Designing a minibinder against an Actinomadura DUF3291 protein

The target is a DUF3291 domain-containing protein from Actinomadura.

Target sequence: MRIWRTHWTRGPVAAEGTVLVSVTDFTGRARDFPAIYKAGMDLRRAWPDMEGAVGLWLWASPGRRRTGSVSVWRGEADLLRFVGWKPHVAIMRRFRDRGTLVSHTWETDDFAPPTTWARAEELLTGTRRPPLTATSGGRSG

Starting binder: QDAFSSNLRRFLRFADQYNRYYYGGDGDDARDVEVKLFPKDDDDGEYVFTITFRGAGGNTVTLYFQMRRR

Here is the predicted structure of the unmutated complex.
């Protein structure tokens, strides 16, 4: 699977101790992707002032009709504040009936952008999965 | 055991908030909620919790939360 991603976009918080990583993976219709990508890029403009955010990548695999984000947060409350942030809610509700969303969340004490992206890419490509059984249709990991 | 129960409660609170933001507007609730708990199946295992919310149109939001053992 070919994945295109942005550069690391810093938020206002430096990583300190345990941070929370959130990977989102939306599978949708090809006709919706320009609007979804634009919506993500518009939200990304808020990252320098996003409370509790350490940073963000946006990613896309257009050939697989998949796109999403990898975001890093000081804590769970900060992630949930973003999830409930009205511009974000509006985007999610706009597209919730046009595709399927999968979210992966984990904590790490040893945050570094290269290793975090590598872990996210493993999840997105199915190279390494969470301990649960295979969740992709018919393929074992 | 206390770590598992604490992590499960944390996950359920996280999932409830997510569901409320996506579906819990005035009278706009998810039609179905499917909860699955998967034991780890390899040596790297931590608790992996999953929940799936299904909207009125049949599309889904699935959350995976991998939580550390203590």
């Amino acid at each position: 699977m070919r994945i295109w991603r942005t550069h690391w976009t810093r938020g206002p918080v430096a990583a300190e101790g345990t941070v929370l990583v959130s990977v989102t993976d939306f599978t949708g219709r090809a006709r919706d992707f320009p609007a979804i990508y634009k919506a993500g890029m518009d939200l990304r403009r808020a990252w320098p002032d996003m409370e509790g955010a350490v940073g963000l990548w946006l990613w896309a695999s257009p050939g697989r009709r998949r796109t999403g984000s990898v975001s890093v947060w000081r804590g769970e409350a900060d992630l949930l504040r973003f999830v409930g942030w009205k511009p974000h809610v509006a985007i999610m509700r706009r597209f919730r009936d046009r595709g399927t969303l999968v979210s992966h969340t984990w904590e790490t004490d040893d945050f570094a952008p290269p290793t975090t992206w590598a872990r996210a890419e493993e999840l997105l490509t199915g190279t390494r999965r969470p301990p649960l059984t295979a969740t992709s249709g018919g393929r074992s990991g | 055991q206390d770590a598992f129960s604490s992590n499960l409660r944390r996950f359920l609170r996280f999932a409830d908030q997510y569901n409320r933001y996506y579906y819990g507007g005035d009278g706009d609730d998810a039609r179905d909620v499917e909860v699955k708990l998967f034991p780890k199946d390899d040596d790297d295992g931590e608790y992996v919790f999953t929940i799936t919310f299904r909207g009125a149109g049949g599309n889904t939001v699935t959350l995976y939360f991998q939580m550390r053992r203590r």

All structures here are computed, and the effect of each sequence change is inferred from those predictions rather than measured.

Trial 1 changes the binder's tyrosine 21 to alanine, tyrosine 22 to isoleucine, threonine 62 to isoleucine and tyrosine 64 to asparagine. The result is a predicted gain, and this becomes the current lead. On the binder's helix, Ala21 keeps the target's Val83 but releases Gly84 and Val89, while Ile22 keeps Met92 and trades Leu101 for Arg96. On the binder's third strand, which pairs with a target strand, Ile62 adds hydrophobic contact with Val102, and Asn64 gives up Val102 but adds a hydrogen bond to the Ser103 backbone. Any of the four could be responsible.

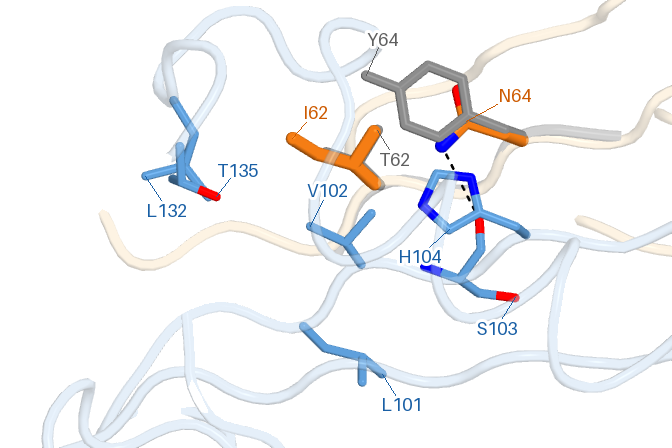
Tyrosine 64 to asparagine and threonine 62 to isoleucine near the target's Leu101 to His104, with old side chains gray, new ones orange and target residues blue. Dashes in these pictures mark polar contacts in a single prediction; the text counts only contacts that most of the models share.

Trial 2, isoleucine 62 to leucine and glutamine 66 to methionine, leaves predicted binding about the same, so the lead stands. Leucine reproduces isoleucine's contacts. Met66 exchanges a hydrogen bond to the target's Arg119 for packing against His104, Trp106 and Leu123, perhaps an even trade.

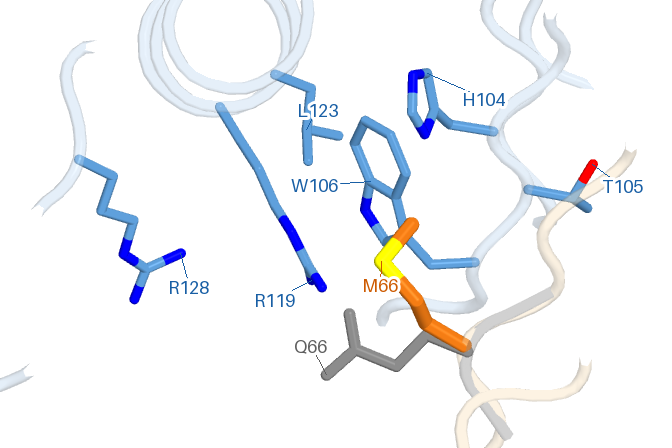
Glutamine 66 to methionine beside the target's His104, Trp106, Arg119 and Leu123.

In trial 3, alanine 30 to valine and glutamine 66 to phenylalanine are predicted to improve binding, and both carry forward into the current lead. Phe66 drops the Arg119 hydrogen bond and settles against the target's Trp106 and Leu123, nonpolar partners that suit an aromatic ring. Loop position 30 has no lasting target contact either way, making Phe66 the likelier cause. The binder also shifts, and its helix gains three contacts with the target: Arg13 forms a salt bridge with Glu76, Phe14 reaches Leu20, and Gln17 hydrogen bonds to the Leu80 backbone.

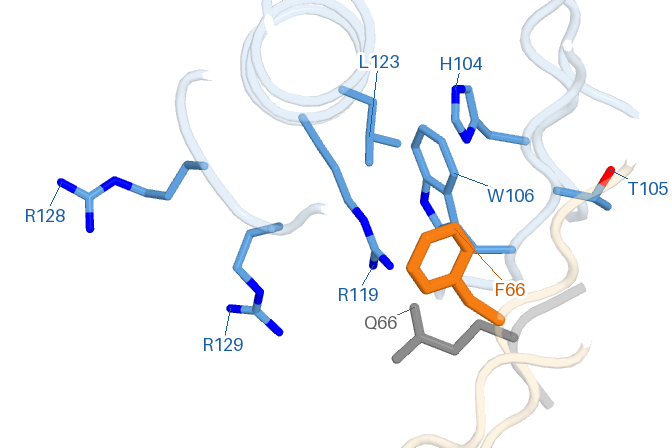
Glutamine 66 to phenylalanine beside the target's Trp106, Arg119 and Leu123.

Trial 4 combines tyrosine 18 to phenylalanine, glutamate 34 to tyrosine, arginine 54 to serine and phenylalanine 66 to tyrosine, for a predicted loss. Tyr66 hydrogen bonds to the target's His104 but leaves Trp106, and the binder's Asn64 loses its own hydrogen bond to that histidine. The new hydroxyl may compete for the same partner. Position 34 also lets go of the target's Arg139, while Phe18 keeps Val83 and position 54 stays out of contact.

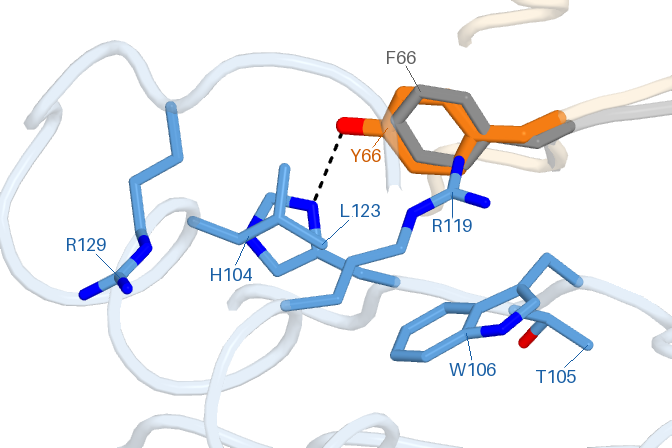
Phenylalanine 66 to tyrosine near the target's His104, Trp106 and Leu123.

Trial 5 takes alanine 21 to methionine, aspartate 44 to tryptophan, threonine 60 to tyrosine and phenylalanine 65 to leucine. The predicted loss is large. Met21 reaches beyond the target's Val83 to His88, Val89 and Met92, and Trp44 brings a previously unengaged loop position against Trp106, Arg119, Leu123 and Arg128. Positions 60 and 65 keep their partners. The added bulk may disturb the fit, since the binder's Asp29 and Asn59 lose polar links to the target's Arg96.

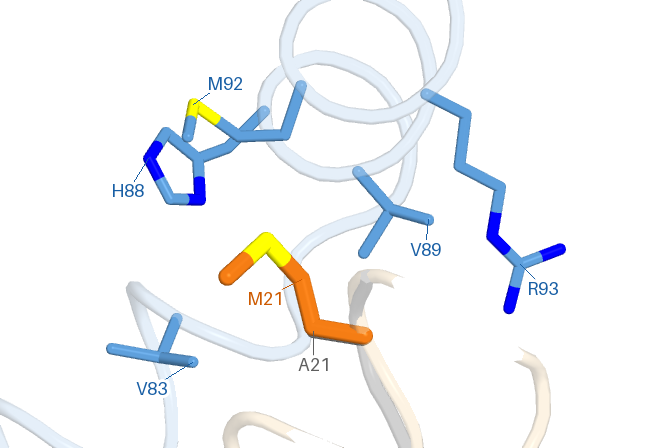
Alanine 21 to methionine among the target's Val83, His88, Val89 and Met92.

Trial 6 substitutes tyrosine 18 to phenylalanine, glutamate 46 to aspartate, phenylalanine 65 to leucine and arginine 68 to phenylalanine, and is predicted to impair binding. Two salt bridges disappear: the shorter Asp46 no longer pairs with the target's Arg119, and Phe68 cannot pair with Asp109. Its ring lies against Trp106 and Arg119 instead, while the binder shifts and Phe66 loses Trp106. Positions 18 and 65 keep their partners, so the broken charge pairs are plausible culprits.

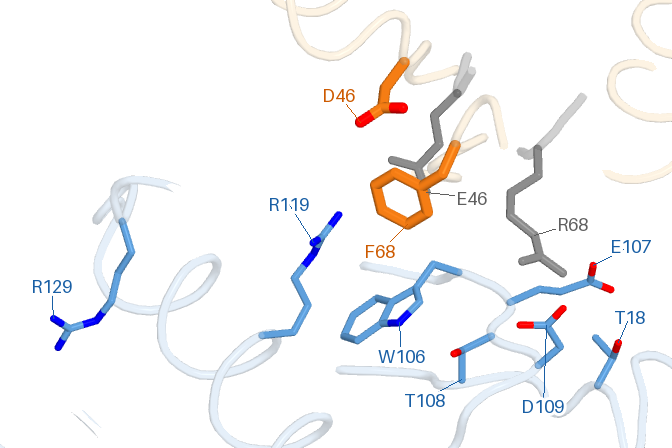
Arginine 68 to phenylalanine and glutamate 46 to aspartate near the target's Trp106, Asp109 and Arg119.

With arginine 20 to aspartate and alanine 21 to methionine, trial 7 gives a steep predicted loss. Both positions lose their backbone hydrogen bonds to the target's Arg93, and Met21 rests on Val83 and Gly84. The binder moves, shedding the three helix contacts gained in trial 3. Either the reversed charge or the longer side chain could be unseating the helix.

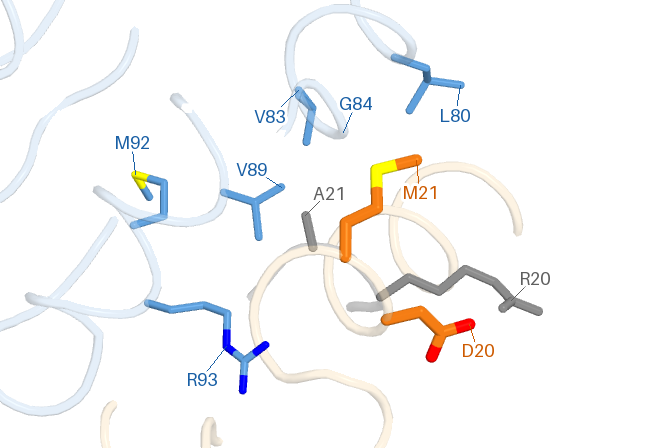
Alanine 21 to methionine and arginine 20 to aspartate near the target's Val83, Gly84 and Arg93.

Trial 8, glycine 25 to aspartate and phenylalanine 65 to arginine, brings a predicted loss. Arg65 keeps phenylalanine's contact with the target's Thr105, adds a hydrogen bond to it and forms a salt bridge with Glu76. But the binder shifts and the same three helix contacts go, so the new bridge may simply displace that of the binder's Arg13. Asp25 stays clear of the target, though replacing glycine could strain the loop.

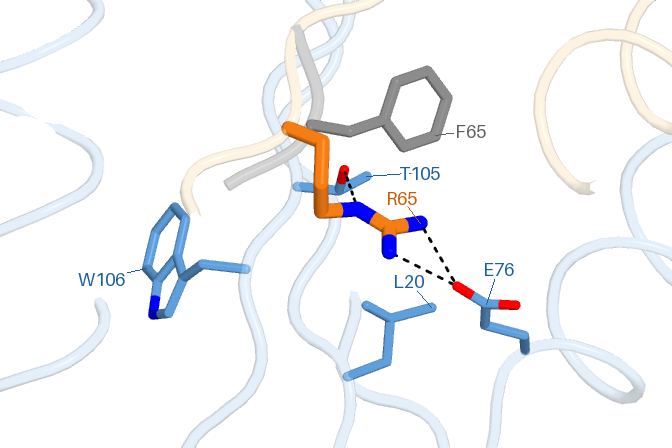
Phenylalanine 65 to arginine beside the target's Glu76 and Thr105.

In trial 9, glycine 57 to asparagine and leucine 63 to phenylalanine are predicted to impair binding. Both original residues only graze the target, whereas Asn57 hydrogen bonds to its Asp97 and Phe63 presses against Ser103 and Thr105. Nearby, the binder's Asn59 moves from Arg96 to Asp97 and Gly99, and Thr60 leaves Thr100. That rearrangement may cost more than the new contacts return.

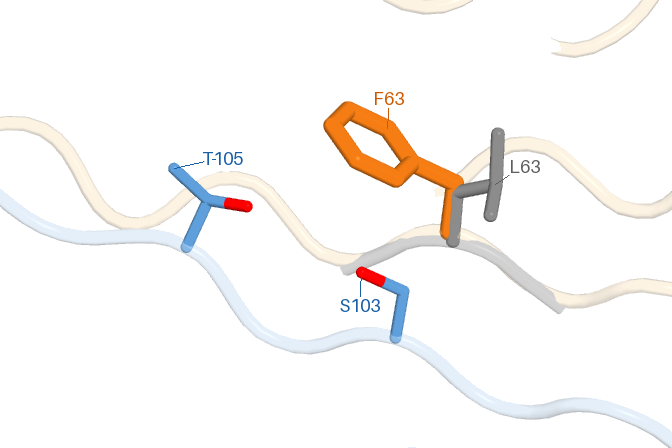
Leucine 63 to phenylalanine beside the target's Ser103 and Thr105.

Trial 10 changes alanine 21 to phenylalanine, aspartate 41 to arginine, asparagine 59 to leucine and threonine 60 to leucine. A large predicted loss follows. Phe21 regains the starting tyrosine's contacts with the target's Gly84 and Val89, but the binder's Gln17 loses Val83 and its hydrogen bond to Leu80, as though the ring props the helix away. Leu59 spreads onto Gly99 and Thr100, and the binder's Asp29 loses its bridge to Arg96. Position 60 keeps its partners, and position 41 still has none.

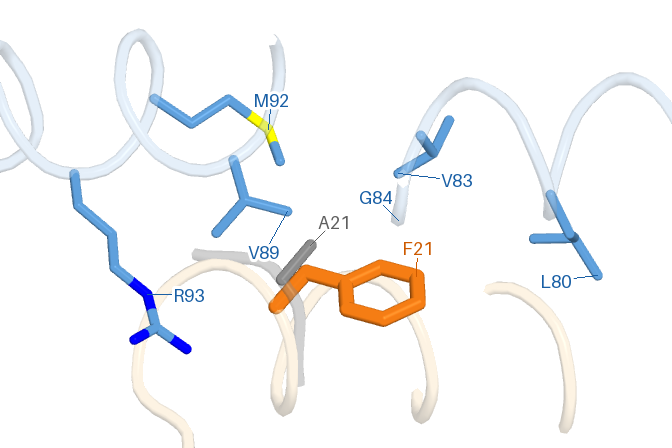
Alanine 21 to phenylalanine near the target's Val83, Gly84 and Val89.

Tyrosine 23 to phenylalanine and aspartate 42 to leucine, in trial 11, make no clear difference to predicted binding and are not kept. Phe23 lies against the target's Arg96 as tyrosine does, suggesting that the hydroxyl is dispensable. Loop position 42 remains outside the interface.

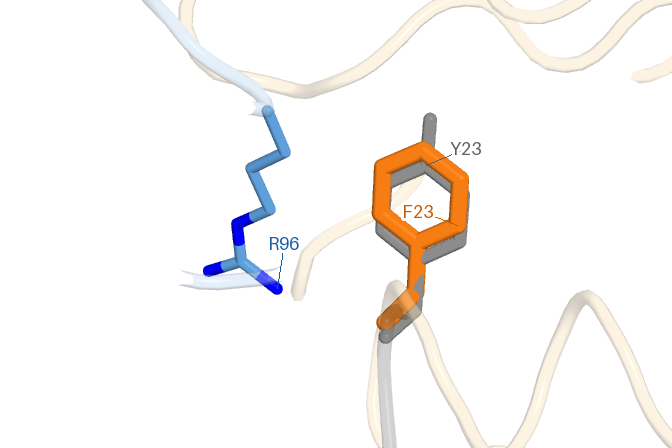
Tyrosine 23 to phenylalanine beside the target's Arg96.

Trial 12 makes four substitutions, alanine 21 to glycine, isoleucine 22 to valine, phenylalanine 38 to tyrosine and arginine 54 to methionine, with a predicted loss. Gly21 only brushes the target's Val83 and loses the backbone hydrogen bond to Arg93, while Val22 keeps Met92 but no longer packs against Arg96. Trimming may go too far here, and glycine also tends to destabilize helices. Position 38 moves from the target's Thr133 to Pro131, and position 54 stays unengaged.

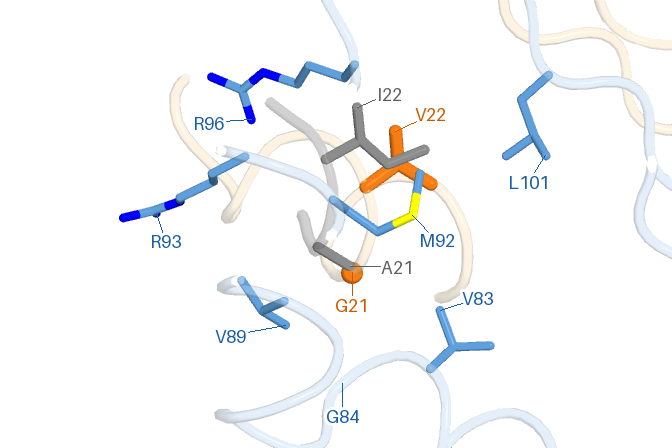
Isoleucine 22 to valine and alanine 21 to glycine near the target's Val83, Met92, Arg93 and Arg96.

Trial 13, tyrosine 23 to aspartate and asparagine 64 to lysine, is predicted to impair binding severely. Despite its complementary charge, Asp23 hardly reaches the target's Arg96, and the binder's Asp29 loses its bridge to that arginine as the pose changes. Lys64 preserves the strand pairing but lacks asparagine's additional hydrogen bonds to the target's Ser103 and His104. Both substitutions remove plausible anchors.

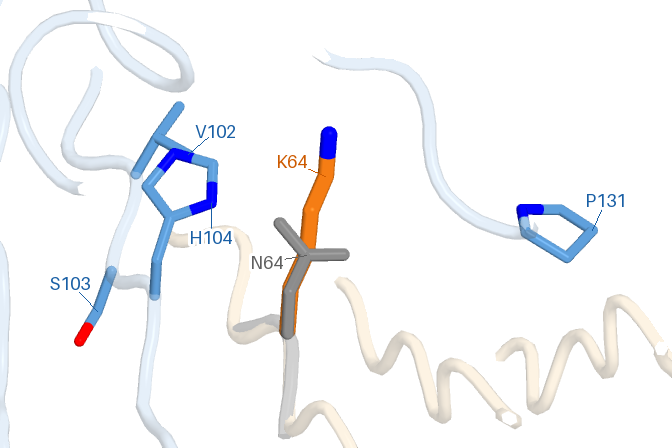
Asparagine 64 to lysine beside the target's Val102, Ser103 and His104.

Trial 14 combines alanine 21 to glutamate, leucine 63 to phenylalanine, phenylalanine 66 to methionine and arginine 68 to methionine, and the predicted loss is large. Glu21 slips from the target's Val83 to Gly84, probably a poor setting for a charge, and Met68 forfeits the salt bridge to Asp109. Met66 retains Trp106 and Leu123 and adds His104, while Phe63 leans on Ser103. The binder shifts, again losing the helix contacts from trial 3.

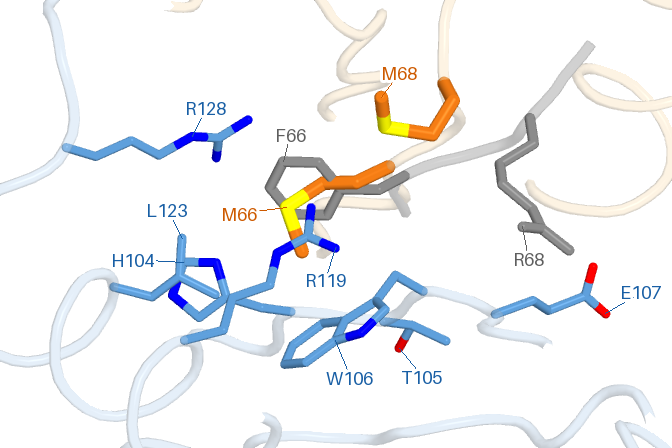
Phenylalanine 66 to methionine and arginine 68 to methionine near the target's His104, Trp106 and Leu123.

In trial 15, arginine 10 to threonine, tyrosine 18 to lysine, tyrosine 23 to phenylalanine and phenylalanine 38 to lysine yield a predicted loss. Thr10 offers a hydrogen bond and packing to the target's Glu76 in place of salt bridges to Glu76 and Glu107. Lys18 still meets Val83, but brings a charge to a nonpolar partner. In the shifted complex, Phe23 scarcely contacts Arg96 and Lys38 leaves Thr133. Since Phe23 is tolerated in trial 11, suspicion falls on the other substitutions.

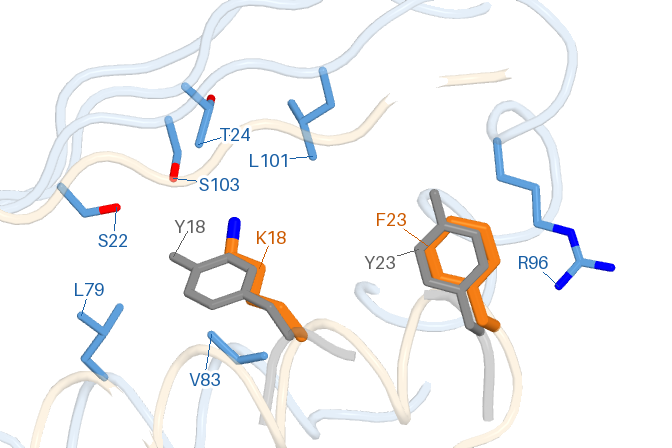
Tyrosine 18 to lysine and tyrosine 23 to phenylalanine near the target's Leu79, Val83 and Arg96.

Trial 16, phenylalanine 38 to leucine and aspartate 44 to glutamine, leaves predicted binding essentially unchanged, and the lead stays. Leu38 gives up the target's Thr133 and position 44 remains out of contact, suggesting that the Thr133 contact contributes little.

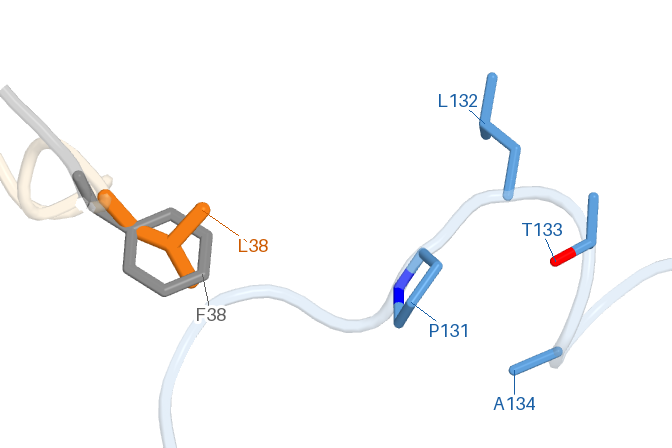
Phenylalanine 38 to leucine near the target's Pro131, Leu132 and Thr133.

The best design is the lead from trial 3, carrying Ala21, Ile22, Val30, Ile62, Asn64 and Phe66. It has a confidently modelled interface and a large predicted gain over the start.

Final binder: QDAFSSNLRRFLRFADQYNRAIYGGDGDDVRDVEVKLFPKDDDDGEYVFTITFRGAGGNTVILNFFMRRR

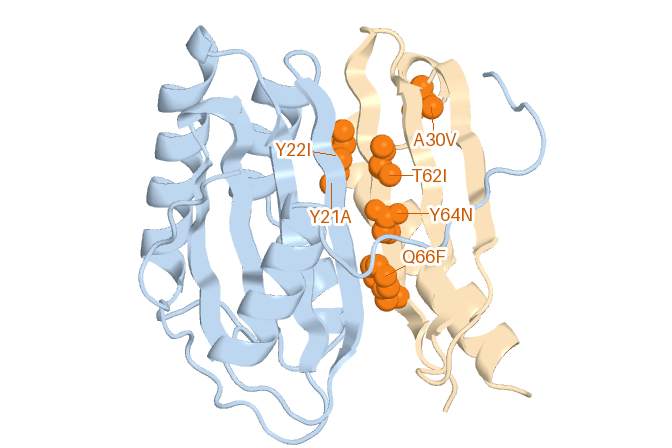
The final complex, with the target pale blue, the binder pale orange and side chains that differ from the start as orange spheres.

The predictions favor a binder that pairs a strand with the target's Leu101 to Thr105 and lays a helix across Leu80, Val83 and Met92, though no substitution is tested alone. On the binder's strand, they favor an aliphatic residue at 62 against the target's Val102, asparagine at 64 for Ser103 and His104, and phenylalanine at 66 against Trp106 and Leu123.

On the binder's helix, Phe14 and Tyr18 cover nonpolar target surface, isoleucine suits position 22, and an aromatic ring at 23 rests on the target's Arg96. Alanine looks best at 21, since every design with a larger residue or glycine there fares worse than the lead. Around these contacts, the favored design pairs its Arg10 and Arg13 with the target's Glu76, its Asp29 with Arg96, its Glu46 with Arg119 and its Arg68 with Asp109.

The changes to avoid are those that break these charge pairs, add bulk at binder position 21, or put an arginine at 65. New contacts often accompany a predicted loss here when existing ones give way.